Designing a minibinder against a Saliceae NAC domain-containing protein

Target, a NAC domain-containing protein from Saliceae (possibly one domain of it): MASGGQALNVPVLLAGYKFSPDNDDLIVYYLKRKILGQQLPADVITTTDVYASSPDKLPLDDFKGGVPNEWFFFSTRSKDDNIIALDGGYYAIDPEGAGPITWEGKVVGYVKTLNFYQGSSPNGTETEWMVEEFRVNPEFVPINNNDRSTREKIENLVACKISRVQPEPEW

Starting minibinder: MKKRIIVVGDYKATKEEIIEALRKIIPDVTIKEMKKIPLEEIVKNPDKYKKYPHGGNGFQILEIE

Folding the sequences together gives this model.
């Protein structure tokens, strides 16, 4: 029985699966497609409310595909505040970590970096956790039918790359 | 002669990294042909590539000897 259209006899000798897209690919092939309800290249990014808790309480074990100390989620944030306060900690925007993301000569979106602090704003202690938050450029998303749901997602749906930066020894 | 096809799920792995890893298993291996399949190609042709394992970044296909 020949399996003519379905089977490749493909032994996998190097099975290193690392989900670590560049920022432009994350926006173009994941976030934009998520906003438009299109099929994603792979079902590796789940949705959680990233800013509802401290990073150590996030469901990081649910993310299986990444490099060490990097995790990806979709989330929703409806307003850009400089501070997102929680009980016992807060996220604060780092202006040095913000900027446009280009793809093929076009601005396809924007990144903002939020660092997590323990304590009360503005006197908290910086932790090793940060979040890079990605949004689409609205001009990059085609709006052919005035879909209100798509407009709300353009405004509010984000991709988040959560990182844990281990301090290096001085010596 | 049986073709030997390898699928590499690490789209960013260099040829040198792949050869080094392969030689730990197949000491005299050479790569005859190597092709990268980027995310753009996967999204344009989903049925063509759904049989291939990959980690969501694209993948590479090698013919070795």
């Amino acid at each position: 029985m020949a399996s003519g259209g379905q089977a490749l006899n493909v032994p996998v000798l190097l099975a290193g699966y690392k989900f670590s897209p560049d920022n432009d690919d994350l926006i173009v092939y994941y976030l934009k497609r998520k906003i438009l309800g299109q099929q994603l290249p792979a079902d590796v990014i789940t949705t959680t409310d990233v800013y509802a808790s401290s990073p150590d309480k996030l469901p990081l074990d649910d993310f299986k595909g990444g490099v060490p100390n990097e995790w990806f989620f979709f989330s929703t944030r409806s307003k850009d505040d400089n501070i997102i306060a929680l009980d016992g900690g807060y996220y604060a925007i780092d202006p040095e970590g913000a900027g446009p993301i280009t793809w093929e000569g076009k601005v396809v979106g924007y990144v903002k970096t939020l660092n997590f602090y323990q304590g009360s704003s503005p006197n908290g202690t910086e932790t090793e956790w940060m979040v890079e938050e990605f949004r689409v450029n609205p001009e990059f998303v085609p709006i052919n039918n005035n879909d209100r749901s798509t407009r709300e997602k353009i405004e509010n749906l984000v991709a988040c790359k959560i990182s844990r930066v281990q301090p290096e020894p001085e010596w | 002669m049986k073709k030997r096809i390898i699928v590499v799920g690490d789209y960013k792995a260099t040829k040198e990294e792949i050869i080094e890893a392969l030689r730990k298993i197949i000491p005299d291996v050479t790569i005859k042909e190597m092709k990268k399949i980027p995310l753009e190609e996967i999204v344009k042709n989903p049925d063509k590539y759904k049989k291939y394992p990959h980690g969501g970044n694209g993948f590479q296909i090698l013919e070795i000897e």

All structures here are computed, and each verdict on binding is a prediction drawn from a modeled interface rather than a measurement.

1. What happens with I to Q at position 25, in the first helix of a starting binder that the model cannot place reliably? Prediction: The mutation is predicted to strengthen binding, and this design becomes the reference, the best so far. Q25 hydrogen-bonds to the backbone of target N9 and rests against V10. Its amide, a polar group that isoleucine lacks, may help fix the binder's position.

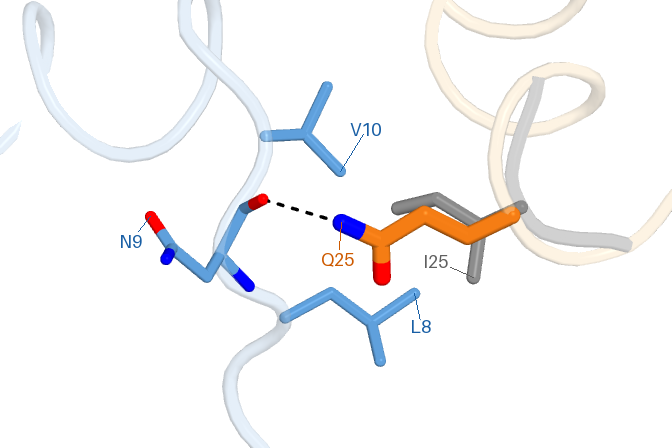
I to Q at position 25 beside target L8, N9 and V10, with the old side chain gray, the new one orange and target residues blue. Throughout, dashed lines are the polar contacts of just the one model drawn; the description keeps to bonds found in a majority of the models.

2. Binder E40, in the second helix, lies against target Y29. What does E to M at position 40 do? Prediction: The predicted effect is negative, and the reference stays. The binder no longer has a dependable placement, suggesting that a greasy side chain cannot stand in for glutamate here.

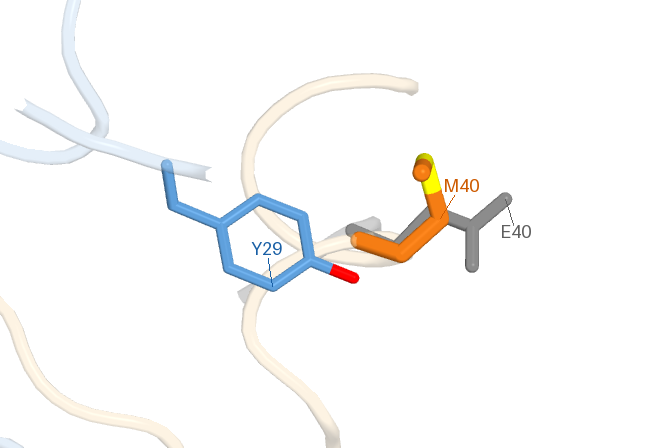
E to M at position 40, with target Y29.

3. Binder loop residue D10 only grazes target V12 and G16. How does D to N at position 10 fare? Prediction: It is predicted to strengthen binding and joins the reference. N10 brushes target A15 and G16, while binder E40 gains a hydrogen bond to target Y29. A neutral amide may sit more easily than a charge beside these uncharged residues.

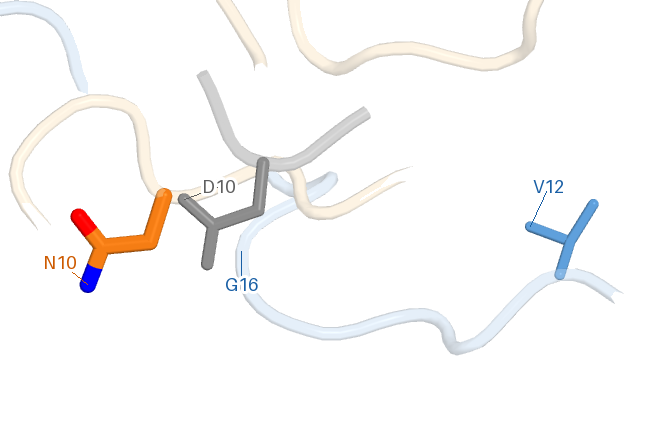
D to N at position 10, with target V12 and G16.

4. In the binder's first strand, I6 makes faint contact with target L13. What follows from I to V at position 6? Prediction: Predicted binding is essentially unchanged, so I6 stays. V6 just reaches target Q6, trading one marginal contact for another.

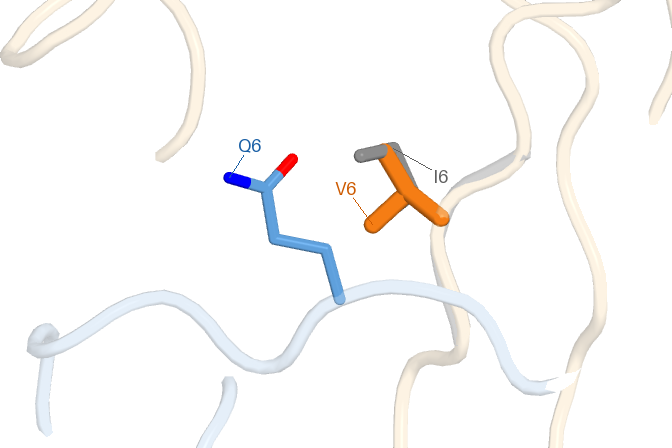
I to V at position 6, with target Q6.

5. In a binder loop, P53 leans on target Y17 and the G56 backbone hydrogen-bonds to target Y30. What about P to E at position 53 with G to D at position 56? Prediction: The pair is predicted to weaken binding sharply and is dropped. No reliable arrangement remains. Losing proline's stiffness, losing glycine's freedom or adding negative charge could each be responsible.

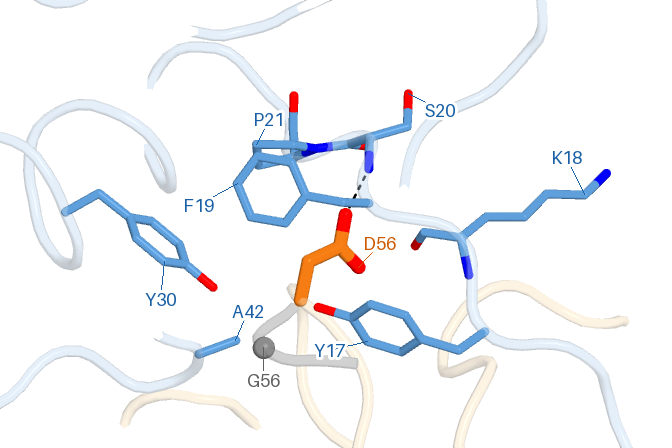
G to D at position 56, with target residues including Y17, K18 and Y30.

6. Binder L39, in the second helix, nestles among target D25, Y29 and P41, while G56 bonds to Y30. What comes of L to Y at position 39 with G to Y at position 56? Prediction: The predicted effect is strongly negative, and neither is kept. The model cannot settle on a complex, perhaps because one or both rings are too bulky.

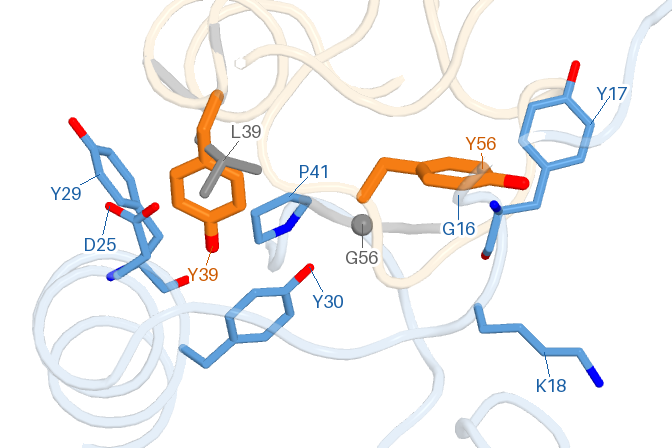
L to Y at position 39 and G to Y at position 56, with target residues including D25, Y29, Y30 and P41.

7. Binder M1 has no lasting target contact, while E40 touches and hydrogen-bonds to target Y29. How do M to R at position 1 and E to K at position 40 perform? Prediction: Together they are predicted to weaken binding, so the reference stands. R1 stays unengaged, and K40 lies against Y29 and forms a salt bridge with target E104. The binder shifts, however: its V7, I42 and V43 lose contacts with target Y17, P41 and R33, respectively. Those losses may outweigh the bridge and other new contacts.

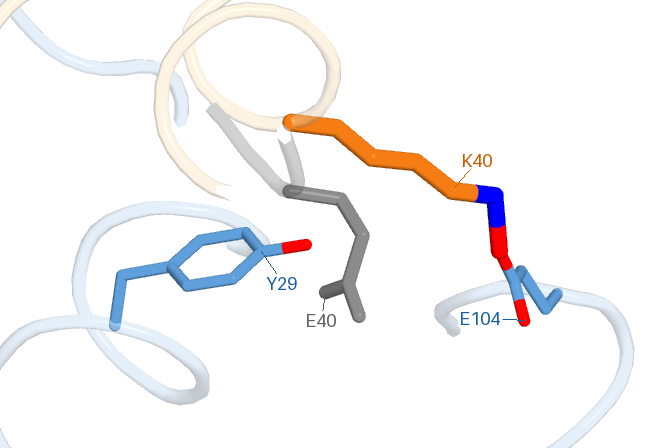
E to K at position 40, with target Y29 and E104.

8. Binder I6 skims target L13, and P46, in the third helix, meets target Q39. What does this step bring, with I to V at position 6 and P to L at position 46? Prediction: The predicted effect is positive, and both enter the reference. V6 settles against L13 and L46 against Q39. The binder moves, and its H54, G55 and N57 hydrogen-bond to the backbone of target P41, S20 and D22, respectively, though N57 releases K18. Since V6 alone made little difference, leucine probably matters, perhaps by relaxing the helix, but the two may cooperate.

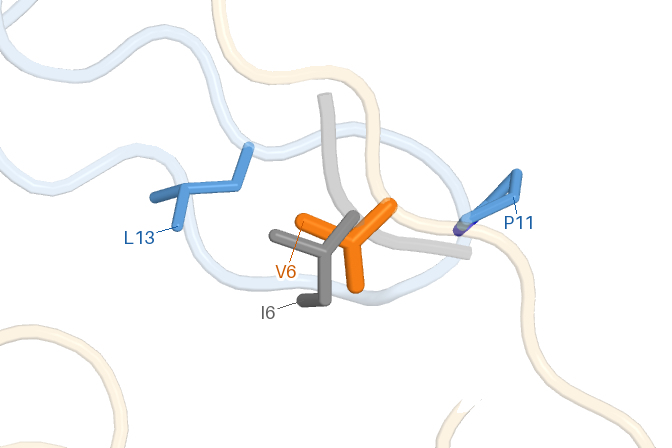
I to V at position 6, with target P11 and L13.

9. Binder loop residue D28 has no regular partner, and L46 contacts target Q39. What results from D to N at position 28 with L to P at position 46? Prediction: This is predicted to weaken binding and is set aside. N28 stays free and P46 still meets Q39, but the binder shifts and loses the hydrogen bonds gained in step 8. That points toward leucine's value, though N28's contribution is not isolated.

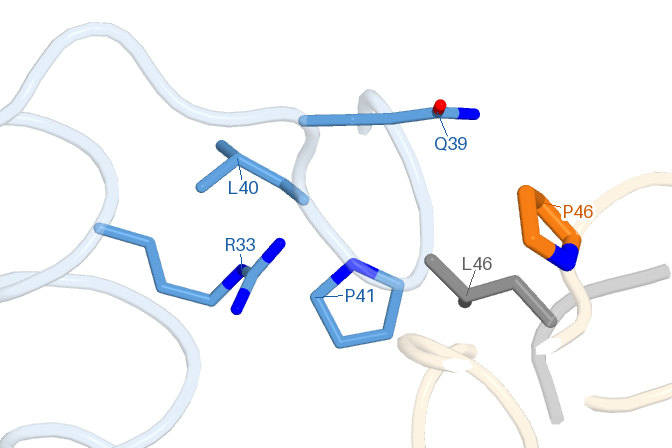
L to P at position 46, with target R33, Q39, L40 and P41.

10. With binder E40 bonded to target Y29 and L46 against Q39, what is the effect of E to L at position 40 and L to F at position 46? Prediction: Predicted binding is much weaker, and the reference holds. L40 touches Y29 without a hydrogen bond, and F46 reaches target Q39 and L40. Binder H54 and N57 lose their bonds to the backbone of target P41 and D22. The extra hydrophobic contact apparently fails to compensate, though either mutation could be the cause.

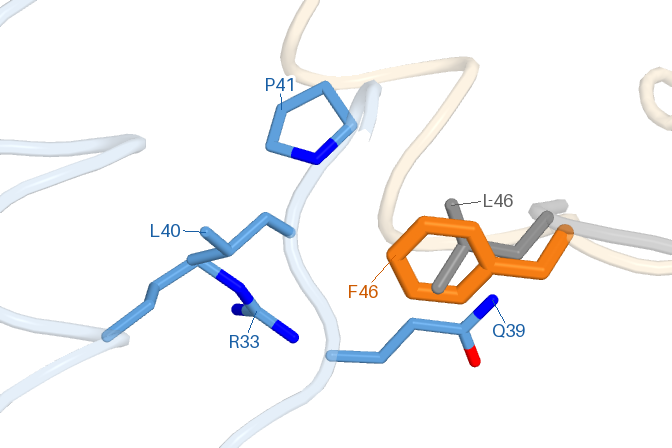
L to F at position 46, with target R33, Q39, L40 and P41.

11. In the second helix, binder L39 contacts target D25, Y29 and P41, and I42 also meets P41. What about L to P at position 39 with I to V at position 42? Prediction: A large weakening is predicted, and both are discarded. The binder's placement becomes uncertain. Proline may distort the helix, and both side chains offer less surface to the target.

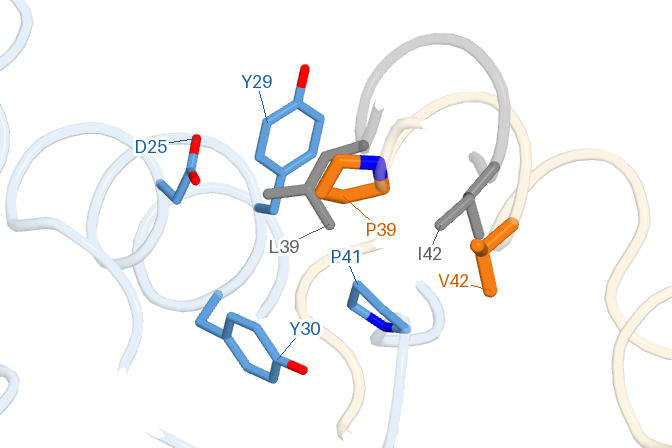
L to P at position 39 and I to V at position 42, with target D25, Y29, Y30 and P41.

12. Binder K50, in the third helix, lightly touches target Q39. What does K to Q at position 50 do? Prediction: The predicted effect is neutral, so K50 remains. Q50 lies against Q39 and hydrogen-bonds to it and to the backbone of target L40. Such bonds may merely replace bonds to water.

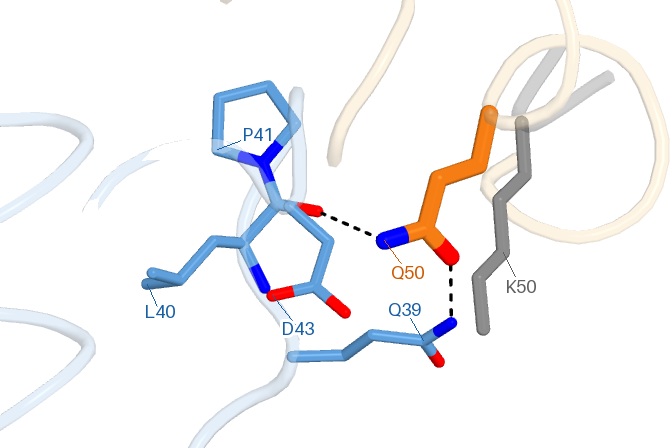
K to Q at position 50, with target Q39, L40, P41 and D43.

13. Binder N10 now rests on target G16, and P53 on Y17. How do N to D at position 10 and P to A at position 53 fare? Prediction: They are predicted to weaken binding and are not retained. D10 loses steady contact, and A53 only grazes target P41 and A42. In the shifted complex, binder K50 pairs with target D43, but H54 loses its bond to P41. This agrees with step 3's preference for asparagine, although losing proline may also hurt.

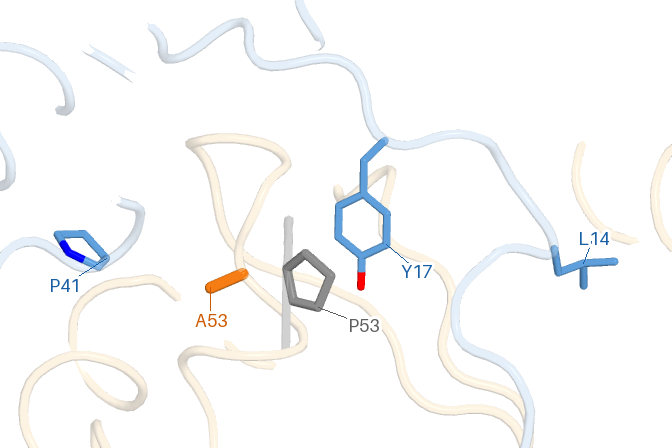
P to A at position 53, with target L14, Y17 and P41.

14. Binder loop residue H54 hydrogen-bonds to the backbone of target P41. What follows from H to I at position 54? Prediction: The mutation is predicted to strengthen binding, giving a new reference. I54 presses against target A42, and its backbone bonds to Y17. The binder shifts so that its G9 and G56 form backbone hydrogen bonds with target K18, while G55 and N57 release the backbone of S20 and D22. A nonpolar side chain beside A42 may seat the loop better.

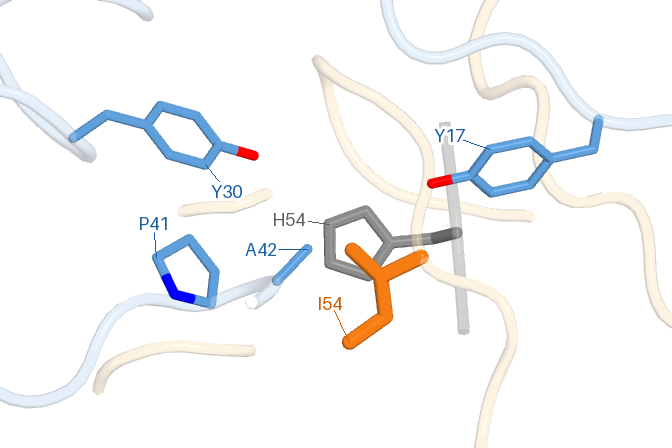
H to I at position 54, with target Y17, Y30, P41 and A42.

15. Binder G9, just past the first strand, forms backbone hydrogen bonds with target G16 and K18. What happens with G to F at position 9? Prediction: The predicted effect is strongly negative, so glycine stays. F9 loses those bonds and only brushes G16. Binder V7, N10 and L39 also lose contact with target V12, K18 and Y30, respectively. The backbones probably approach too closely to admit a ring.

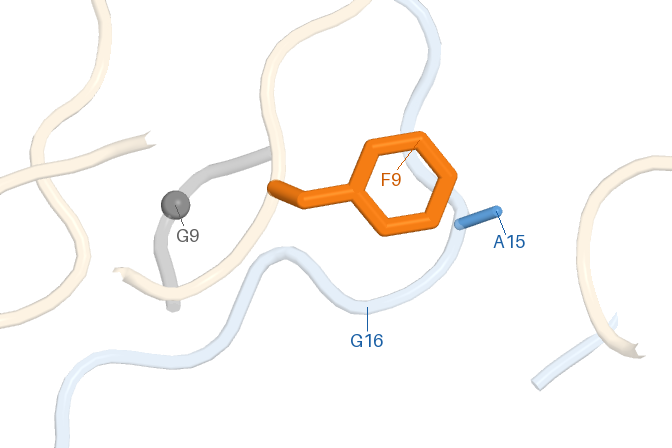
G to F at position 9, with target A15 and G16.

16. Starting from the same G9 bonds to target G16 and K18, what about G to P at position 9? Prediction: This is predicted to weaken binding greatly, leaving the reference in place. The binder shifts, and P9 merely skims target A15, G16 and K18. Proline has no backbone NH to donate, and both replacements at this position suggest a need for glycine's smallness and flexibility.

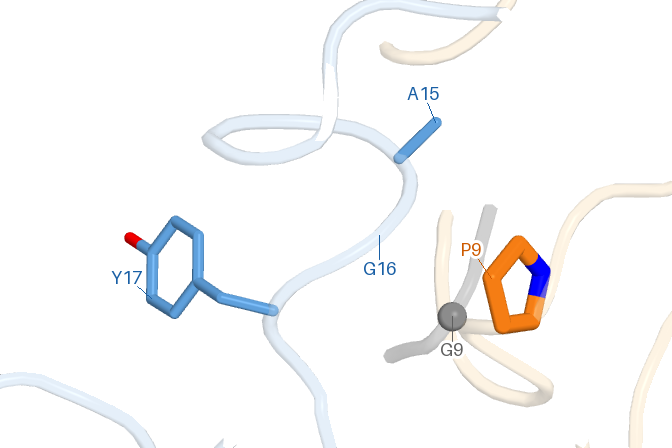
G to P at position 9, with target A15, G16 and Y17.

17. Binder loop residue V29 has no persistent target contact. What does V to A at position 29 change? Prediction: Predicted binding stays about level, and V29 is kept. A29 is also unengaged, and contacts around the first strand rearrange with no apparent net gain.

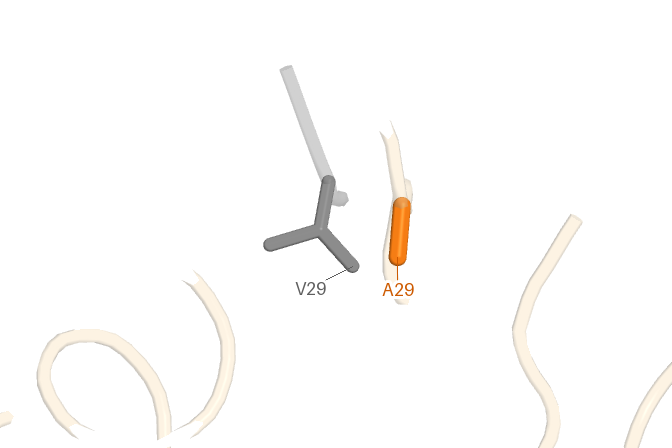
V to A at position 29, with no target residue near enough to draw.

The best design is the reference from step 14, which carries V6, N10, Q25, L46 and I54. It has a confidently modeled interface and is predicted to bind far better than the start.

Final sequence: MKKRIVVVGNYKATKEEIIEALRKQIPDVTIKEMKKIPLEEIVKNLDKYKKYPIGGNGFQILEIE

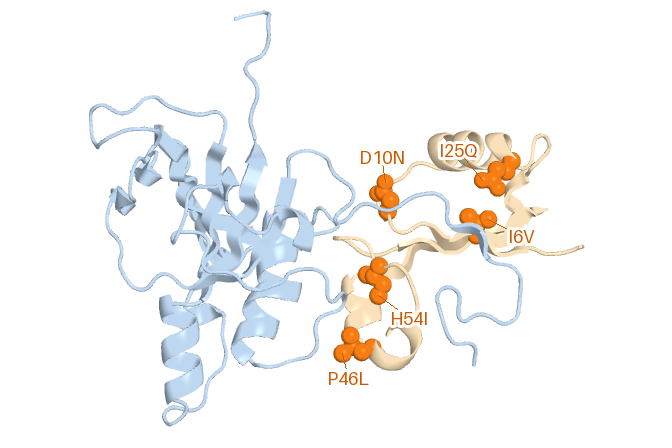
The final complex, with the target pale blue, the binder pale orange and side chains that differ from the start as orange spheres.

What does this target want from a binder? The predictions favor backbone pairing with target L13, A15, G16 and K18, supplied by binder I5, V7 and G9. Position 9 does best as glycine, followed by neutral asparagine at 10. Binder V6 and L22 cover target L13. Q25 helps early, although it has no target contact in the final model.

On the helical side, the predictions favor aliphatic side chains, binder L39, I42 and V43, over the patch around target Y29, Y30 and P41. They also favor glutamate at 40 beside Y29 and leucine at 46 beside Q39. In the following loop, binder P53 meets target L14 and Y17, nonpolar I54 meets A42, and the G56 backbone bonds to K18 and Y30. Binder K12 and N57 provide polar partners for target D22.

The predictions argue against bulk or proline at 9 and methionine at 40. Other replacements at 39, 40, 42, 53 and 56 also look risky, though that evidence comes from paired mutations. An added hydrogen bond or salt bridge does not by itself ensure stronger predicted binding.